# Redesigning a minibinder for a CBS domain protein

The target is a CBS domain-containing protein, or possibly one domain of it, from an unclassified Candidatus Bipolaricaulota bacterium.

Target sequence: MRVSEIMTKDITAVEREVPVRELIFILENAEMPNMPVVDEDGKLIGFISERDIIRAALPGYFEMLHSASFLPDMNQLAKKLAQIADDPIEKYMHREVYYVTEDDDDLRAAELIIREGVKNLPVVDHEGRLVGRVRRIDLLRHFL

Starting binder: MFEERSEELIKKIEEARKEGKRVILSIKSFSEETLEFYKRLKKKLKELDLPVIWVFFNPPKGKDFEILDIN

Predicted structure:
């Protein structure tokens, strides 16, 4: 069965020039931890999450969390966040993208969802433009 | 058509910003016409210094947003 038969259009994506401060507000209200990023032609060019923003503000933060005595300096975090708040999100996004096309089969979508460990798999058209998503639950429902 | 549609949207954007809301402009589907309108409007909004948040497909809902669909 083709991805186009199981995909939905209920995905949220942000344009690459959106400022960091506005992305945080979007993420808070969308309850989406990882956001697809598109360019001016609607092409999928990356992903951005709260984790990417924290990493941009405090390089090495997640590596230091494994230390039993790590205590983040909240004043430093606040200052660094203010410094990047007006930057376009494309400066901090993951540029390695994962996706399927509308013409890919359901087994390909399942492989990527499992391999990448994701709940949402972006779907693009033949020009690389974002057109929807396959949810992990959609695959489970489809196979049952 | 562009000038009438864009002027109407710009008026709504200005009104929402005066109310202290963030403005989301959403694009729910692609067509050459829609993308051309989006690109022209984006350029015009930058010239007018009217910041908006561009979202594709299903924008998040929130009390602090004014959501305006362009298609």
């Amino acid at each position: 069965m083709r991805v186009s038969e199981i995909m939905t259009k209920d995905i949220t994506a942000v344009e690459r020039e959106v400022p960091v401060r506005e992305l945080i507000f979007i993420l808070e209200n969308a309850e989406m931890p990882n956001m697809p990023v598109v360019d001016e032609d609607g092409k999928l060019i990356g992903f951005i999450s709260e984790r990417d923003i924290i990493r941009a503000a405090l390089p090495g933060y997640f590596e230091m969390l494994h230390s039993a005595s790590f205590l983040p300096d909240m004043n430093q975090l606040a200052k660094k966040l203010a410094q990047i708040a007006d930057d376009p999100i494309e400066k901090y996004m993951h540029r390695e993208v994962y996706y399927v096309t509308e013409d890919d089969d359901d087994l390909r979508a399942a492989e990527l969802i499992i391999r990448e460990g994701v709940k949402n798999l972006p779907v693009v058209d033949h020009e690389g433009r974002l057109v929807g998503r396959v949810r992990r639950i959609d695959l489970l429902r489809h196979f049952l | 058509m562009f000038e009438e549609r864009s002027e109407e949207l710009i008026k709504k954007i200005e009104e929402a910003r005066k109310e202290g809301k963030r403005v989301i402009l959403s694009i729910k589907s692609f067509s050459e016409e829609t993308l051309e309108f989006y690109k022209r409007l984006k350029k015009k909004l930058k010239e007018l210094d009217l910041p908006v948040i561009w979202v594709f497909f299903n924008p998040p809902k929130g009390k602090d947003f004014e959501i305006l669909d362009i298609n």

Every structure and outcome here is a computational prediction, not a laboratory measurement.

## 1. L35A, F56M and P60K

In the starting binder, L35 rests on target D41, and P60 on target I26, N29 and A30. F56 makes a backbone hydrogen bond with target A13 and packs against E15, V38 and G42.

The variant is predicted to be damaging and is dropped. The binder shifts pose: M56 now lies against target V14, V18, E22 and I26, while A35 and K60 contribute little contact. No single change can be blamed.

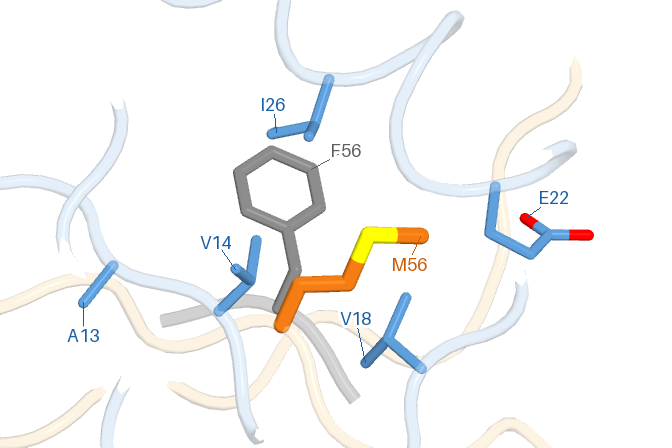
F56M near target A13, V14, V18, E22 and I26, with the old binder overlaid on the new pose (old side chain gray, new orange, target blue). Dashes in these pictures mark polar contacts in a single prediction; the text counts only contacts that most of the models share.

## 2. K44R and P51K

Binder K44, in the second helix, and P51, in a loop, have no lasting contact with the target.

This pair is computed to be favorable and gives the new working design. Neither new residue engages the target, so the contacts leave the gain unexplained.

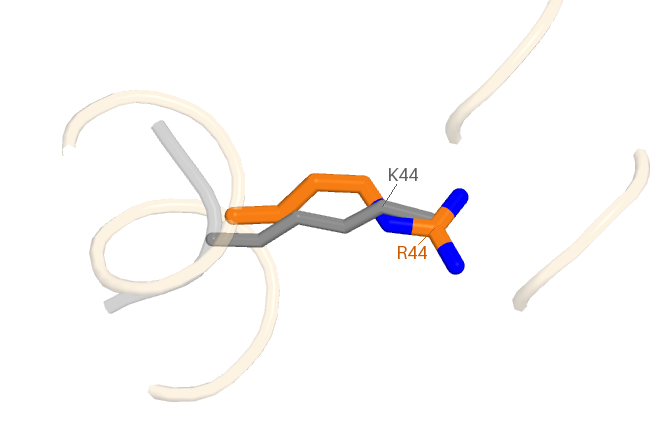
K44R, with no target residue close enough to draw.

## 3. R22E and F57M

Binder R22 forms a salt bridge with target E22 and leans on F25. The binder's loop residue F57 packs against target I11 and L130.

Together the changes are predicted to be damaging, and neither is kept. M57 trades target L130 for V131, and the salt bridge disappears. Putting a glutamate near the target's own is a plausible cost, though it is not tested alone.

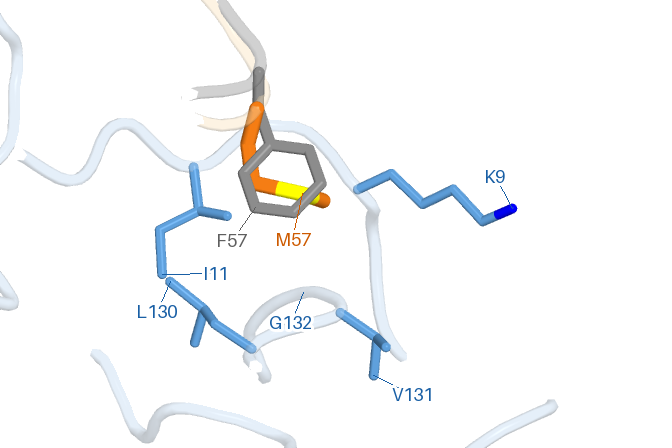
F57M with target K9, I11, L130, V131 and G132.

## 4. F30M

F30, in a binder loop, sits against target G42 and R129.

Methionine is predicted to be advantageous and joins the working design. It keeps target G42 and touches L130 in place of R129. A flexible hydrophobic chain may fit here more easily than a rigid ring.

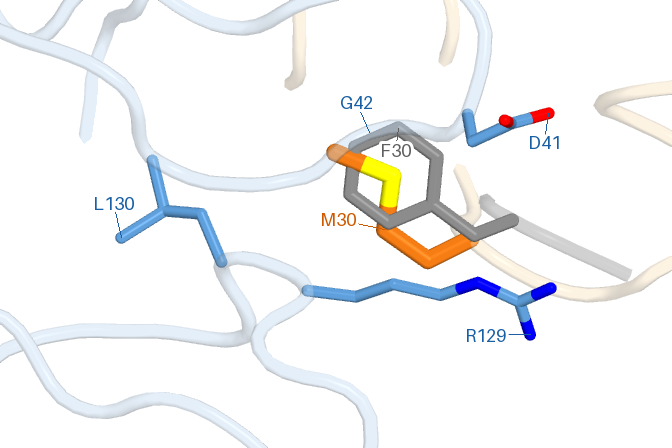
F30M with target D41, G42, R129 and L130.

## 5. F56N

On the binder's second strand, F56 pairs its backbone with target A13 and covers A13 and V38.

The change is computed to be strongly unfavorable and is discarded. N56 only grazes the target strand, and the backbone bond is gone. A small polar side chain probably cannot cover this nonpolar patch.

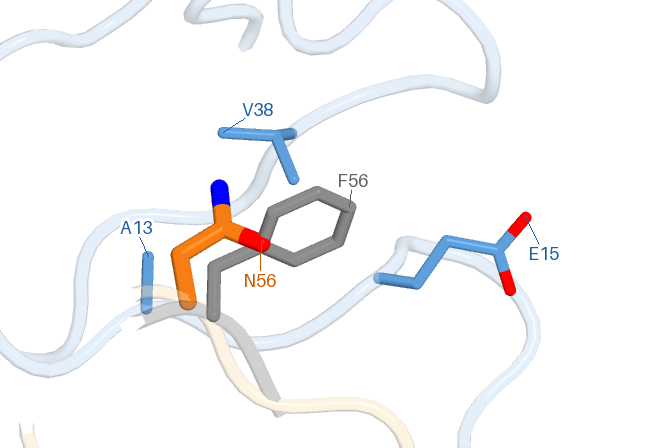
F56N with target A13, E15 and V38.

## 6. I53Y, W54K and K61Q

Binder I53 packs against target E22 and I26, W54 lies on target E15, and K61 brushes target N29.

The prediction is strongly damaging, so the working design stands. Y53 leaves target I26 for V18 and P19, K54 forms a salt bridge with E15, and Q61 stays peripheral. The new charge pair may be poor compensation for altered hydrophobic packing.

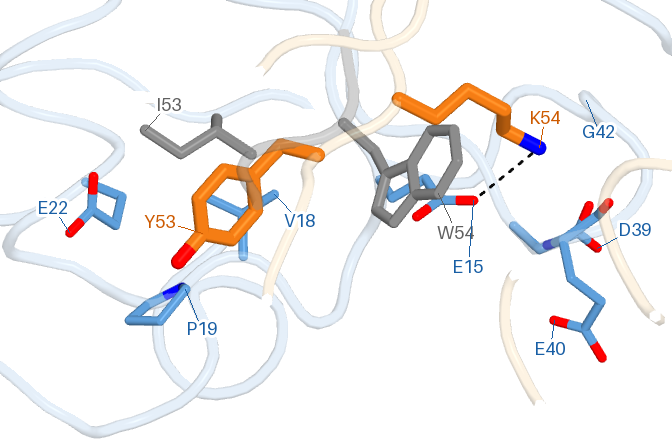
W54K and I53Y with target E15, V18, P19, E22, D39, E40 and G42.

## 7. R22L, L35A and F56I

Binder R22 contacts target E22 and F25, L35 rests on target D41 and R129, and F56 covers target A13 and V38.

This variant is computed to be highly unfavorable and is set aside. I56 preserves the old contacts, but L22 loses the salt bridge and A35 hardly reaches the target. Either loss could matter, as could the missing ring at binder position 56.

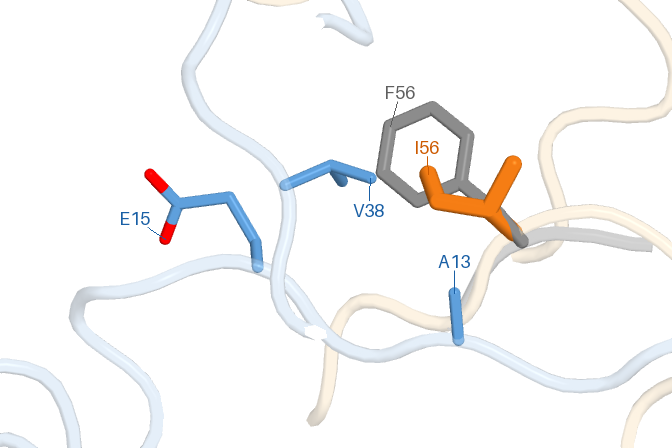
F56I with target A13, E15 and V38.

## 8. F56R

Binder F56, lying over target A13 and V38, becomes a long, charged residue.

Arginine is predicted to be damaging and is not adopted. It retains those contacts, adding a salt bridge to target E15 and hydrogen bonds to the backbone of D39 and E40. The cost of partly burying a charge may outweigh the extra bonds.

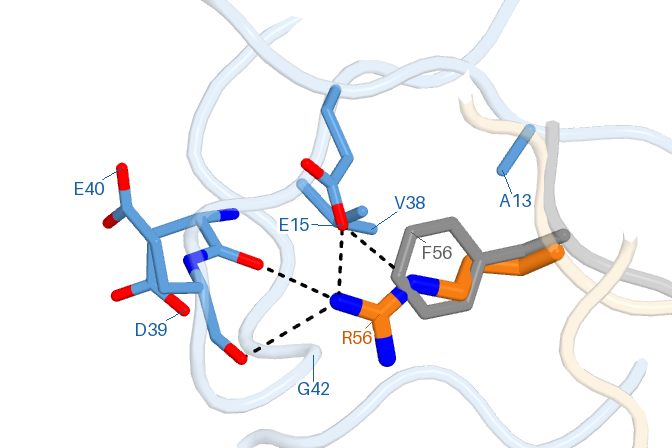
F56R with target A13, E15, V38, D39, E40 and G42.

## 9. I53T, F56M and N58G

Binder I53 touches target E22 and I26, and F56 covers target A13 and V38. Binder N58 hydrogen bonds to target D10, I11 and T12.

The trio is computed to be strongly unfavorable and is dropped. T53 gains a hydrogen bond to target E22, but M56 stops packing on A13 and G58 loses D10. Thinner side-chain contact along the strand is a likely reason.

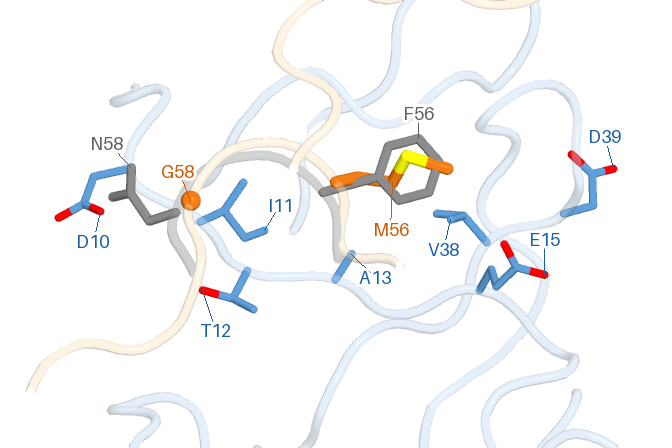
F56M and N58G with target D10, I11, T12, A13, E15, V38 and D39.

## 10. K39R, F57L and I67V

Binder K39 lies against target E40 and forms a salt bridge with D41. F57 packs on target I11 and L130, while I67 makes no steady contact.

The combination is predicted to be advantageous, and all three changes enter the working design. R39 adds a hydrogen bond to the backbone of target E40, L57 adds target V131, and V67 stays off the interface. Arginine's extra donors and leucine's fit could both help, but neither is isolated.

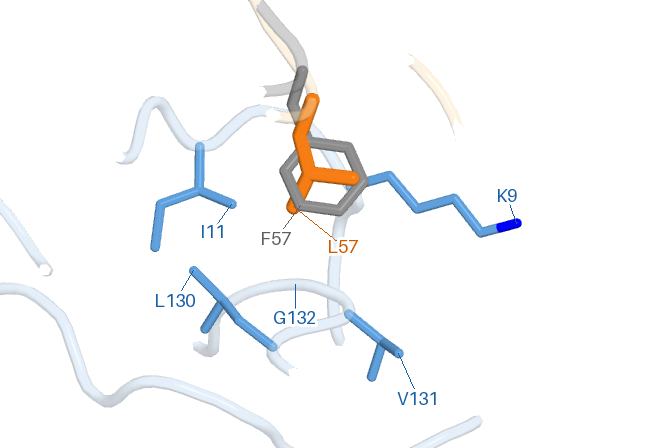
F57L with target K9, I11, L130, V131 and G132.

## 11. I53S

In the working design, I53 nestles against E22, F25 and I26 of the target's helix.

Serine is computed to be unfavorable, so isoleucine stays. S53 offers only a hydrogen bond to target E22, which apparently cannot replace the hydrophobic packing.

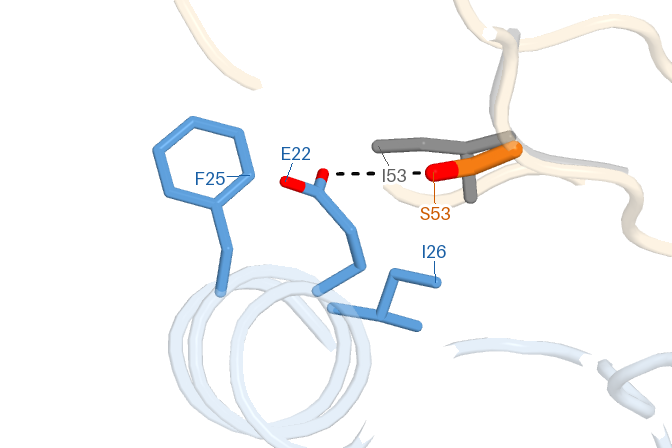
I53S with target E22, F25 and I26.

## 12. R5E and I53S

Binder R5, in the first helix, has no regular target partner, while I53 touches target E22, F25 and I26.

The pair is predicted to be damaging and is not kept. E5 remains out of contact and S53 again just bonds to target E22, so the serine could account for the result.

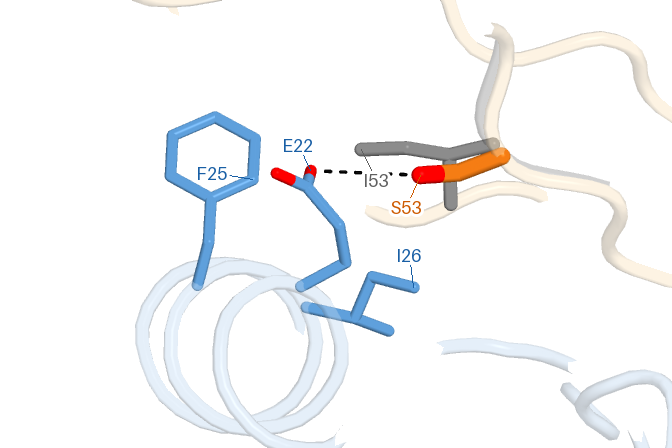
I53S beside target E22, F25 and I26.

## 13. Y38W and F56N

Binder Y38 hydrogen bonds to target E15 and packs on E40. F56 now covers target A13, E15 and V38.

The computed effect is strongly unfavorable, and both changes are discarded. W38 makes only glancing contact, while N56 keeps its backbone bond but none of the packing. This suggests that strand pairing needs side-chain support.

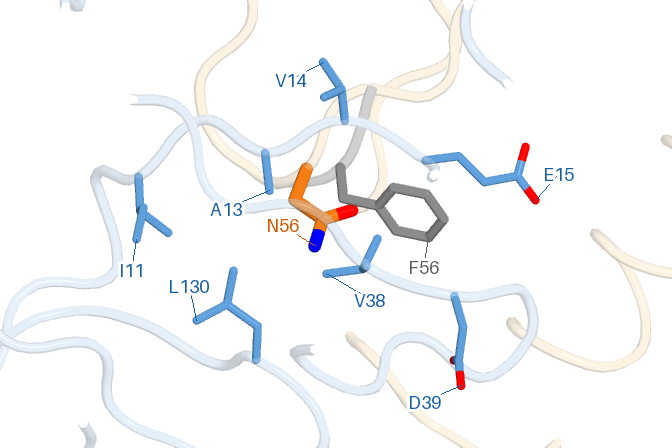
F56N with target I11, A13, V14, E15, V38, D39 and L130.

## 14. K28N and I53S

The binder's loop residue K28 has no steady target contact, whereas I53 lies against the target's helix.

This variant is predicted to be severely damaging and is left behind. N28 stays off the target, and S53 bonds to target E22. The contacts do not explain why it fares worse than serine alone.

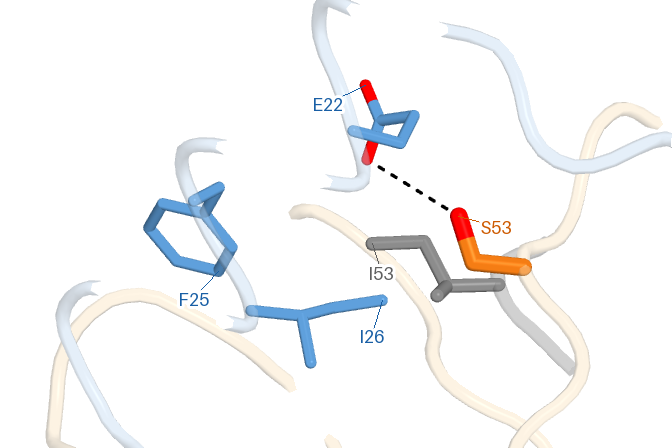
I53S near target E22, F25 and I26.

## 15. E36D, D49G and I53S

Binder E36, in the second helix, and D49, in a loop, do not engage the target. I53 packs on target E22, F25 and I26.

The set is computed to be strongly unfavorable and is dropped. S53 loses that packing, and binder Y38 loses its bond to target E15. D36 and G49 make no steady contact but might unsettle the fold, since aspartate suits helices poorly and glycine adds flexibility.

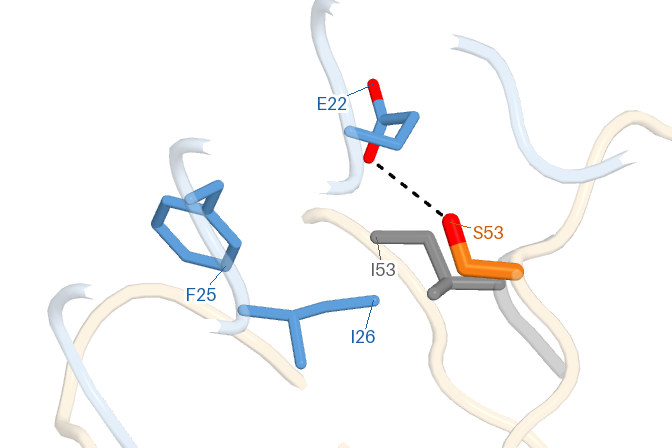
I53S shown with target E22, F25 and I26.

## 16. S6A, L25V and I53S

Binder S6, in the first helix, and L25, in the first strand, have no lasting target contacts. I53 meets the target's helix.

The changes are predicted to be damaging, leaving the working design as it is. A6 and V25 add no contact, and the packing lost with S53 is again the simplest explanation.

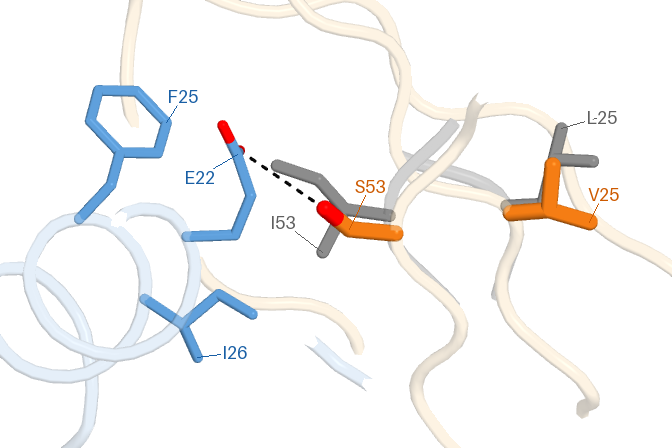
I53S and L25V with target E22, F25 and I26.

## 17. F65W

F65, on the binder's third strand, packs against target F25.

Tryptophan is computed to be unfavorable and is not carried forward. It keeps target F25 and also reaches N29, so local contacts do not explain the decline. The larger ring may simply fit less well.

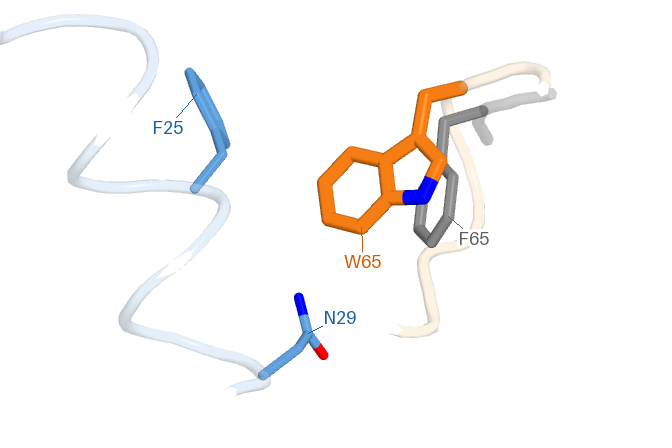
F65W with target F25 and N29.

## 18. L35F, G62K and F65Q

Binder L35 rests on target D41 and R129, G62 skims target N29, and F65 packs on target F25.

The variant is predicted to be strongly damaging and is dropped. F35 leaves target R129 and lies on E40, D41 and G42. K62 gains a salt bridge with target E28, and both it and Q65 touch F25. Lost aromatic packing at binder position 65 or extra bulk at 35 may be responsible.

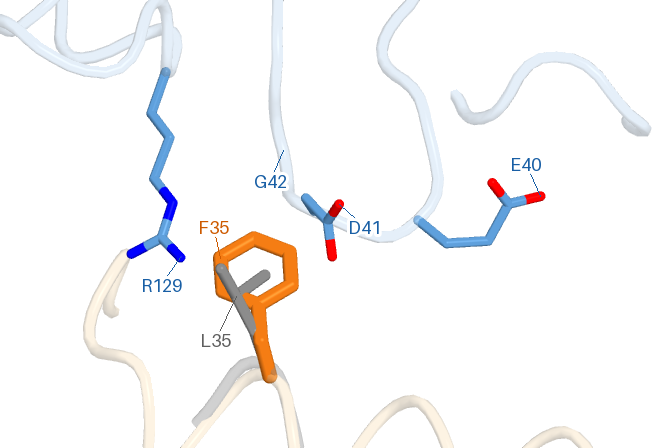
L35F with target E40, D41, G42 and R129.

## What this target wants

The best design comes from variant 10 and carries F30M, K39R, K44R, P51K, F57L and I67V. It is computed to be far more favorable than the start, with a confidently modelled interface.

Final binder: MFEERSEELIKKIEEARKEGKRVILSIKSMSEETLEFYRRLKKRLKELDLKVIWVFLNPPKGKDFEVLDIN

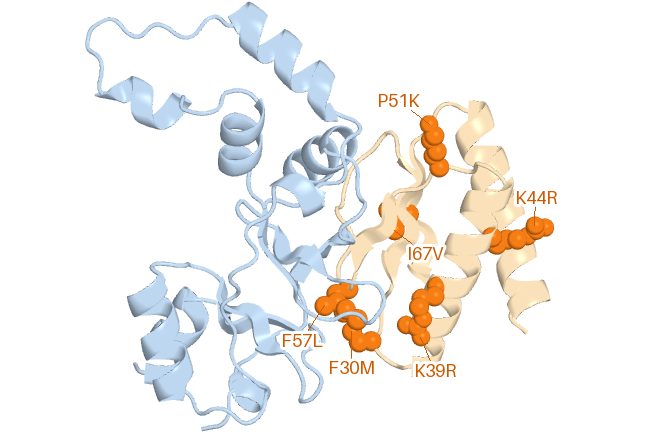
The final complex, with the target pale blue, the binder pale orange and side chains that differ from the start as orange spheres.

The predictions favor a binder that pairs its backbone with the target strand from I11 to A13, with hydrophobic side chains alongside. The clearest preferences are phenylalanine at binder position 56, over target A13 and V38, and isoleucine at 53, against target F25 and I26. Methionine is favored at binder position 30, near target G42 and L130, and phenylalanine beats tryptophan at 65.

Other features of the best design are tested only in combination. Binder L57 meets target I11, L130 and V131, L35 rests on target D41 and R129, and W54 lies on target E15. Polar partners meet the target's acidic residues: binder R22 with E22, Y38 with E15, R39 with E40 and D41, and N58 with D10.

Above all, the predictions argue against small polar residues at binder positions 53 and 56, and against trading hydrophobic packing there for an extra hydrogen bond or salt bridge.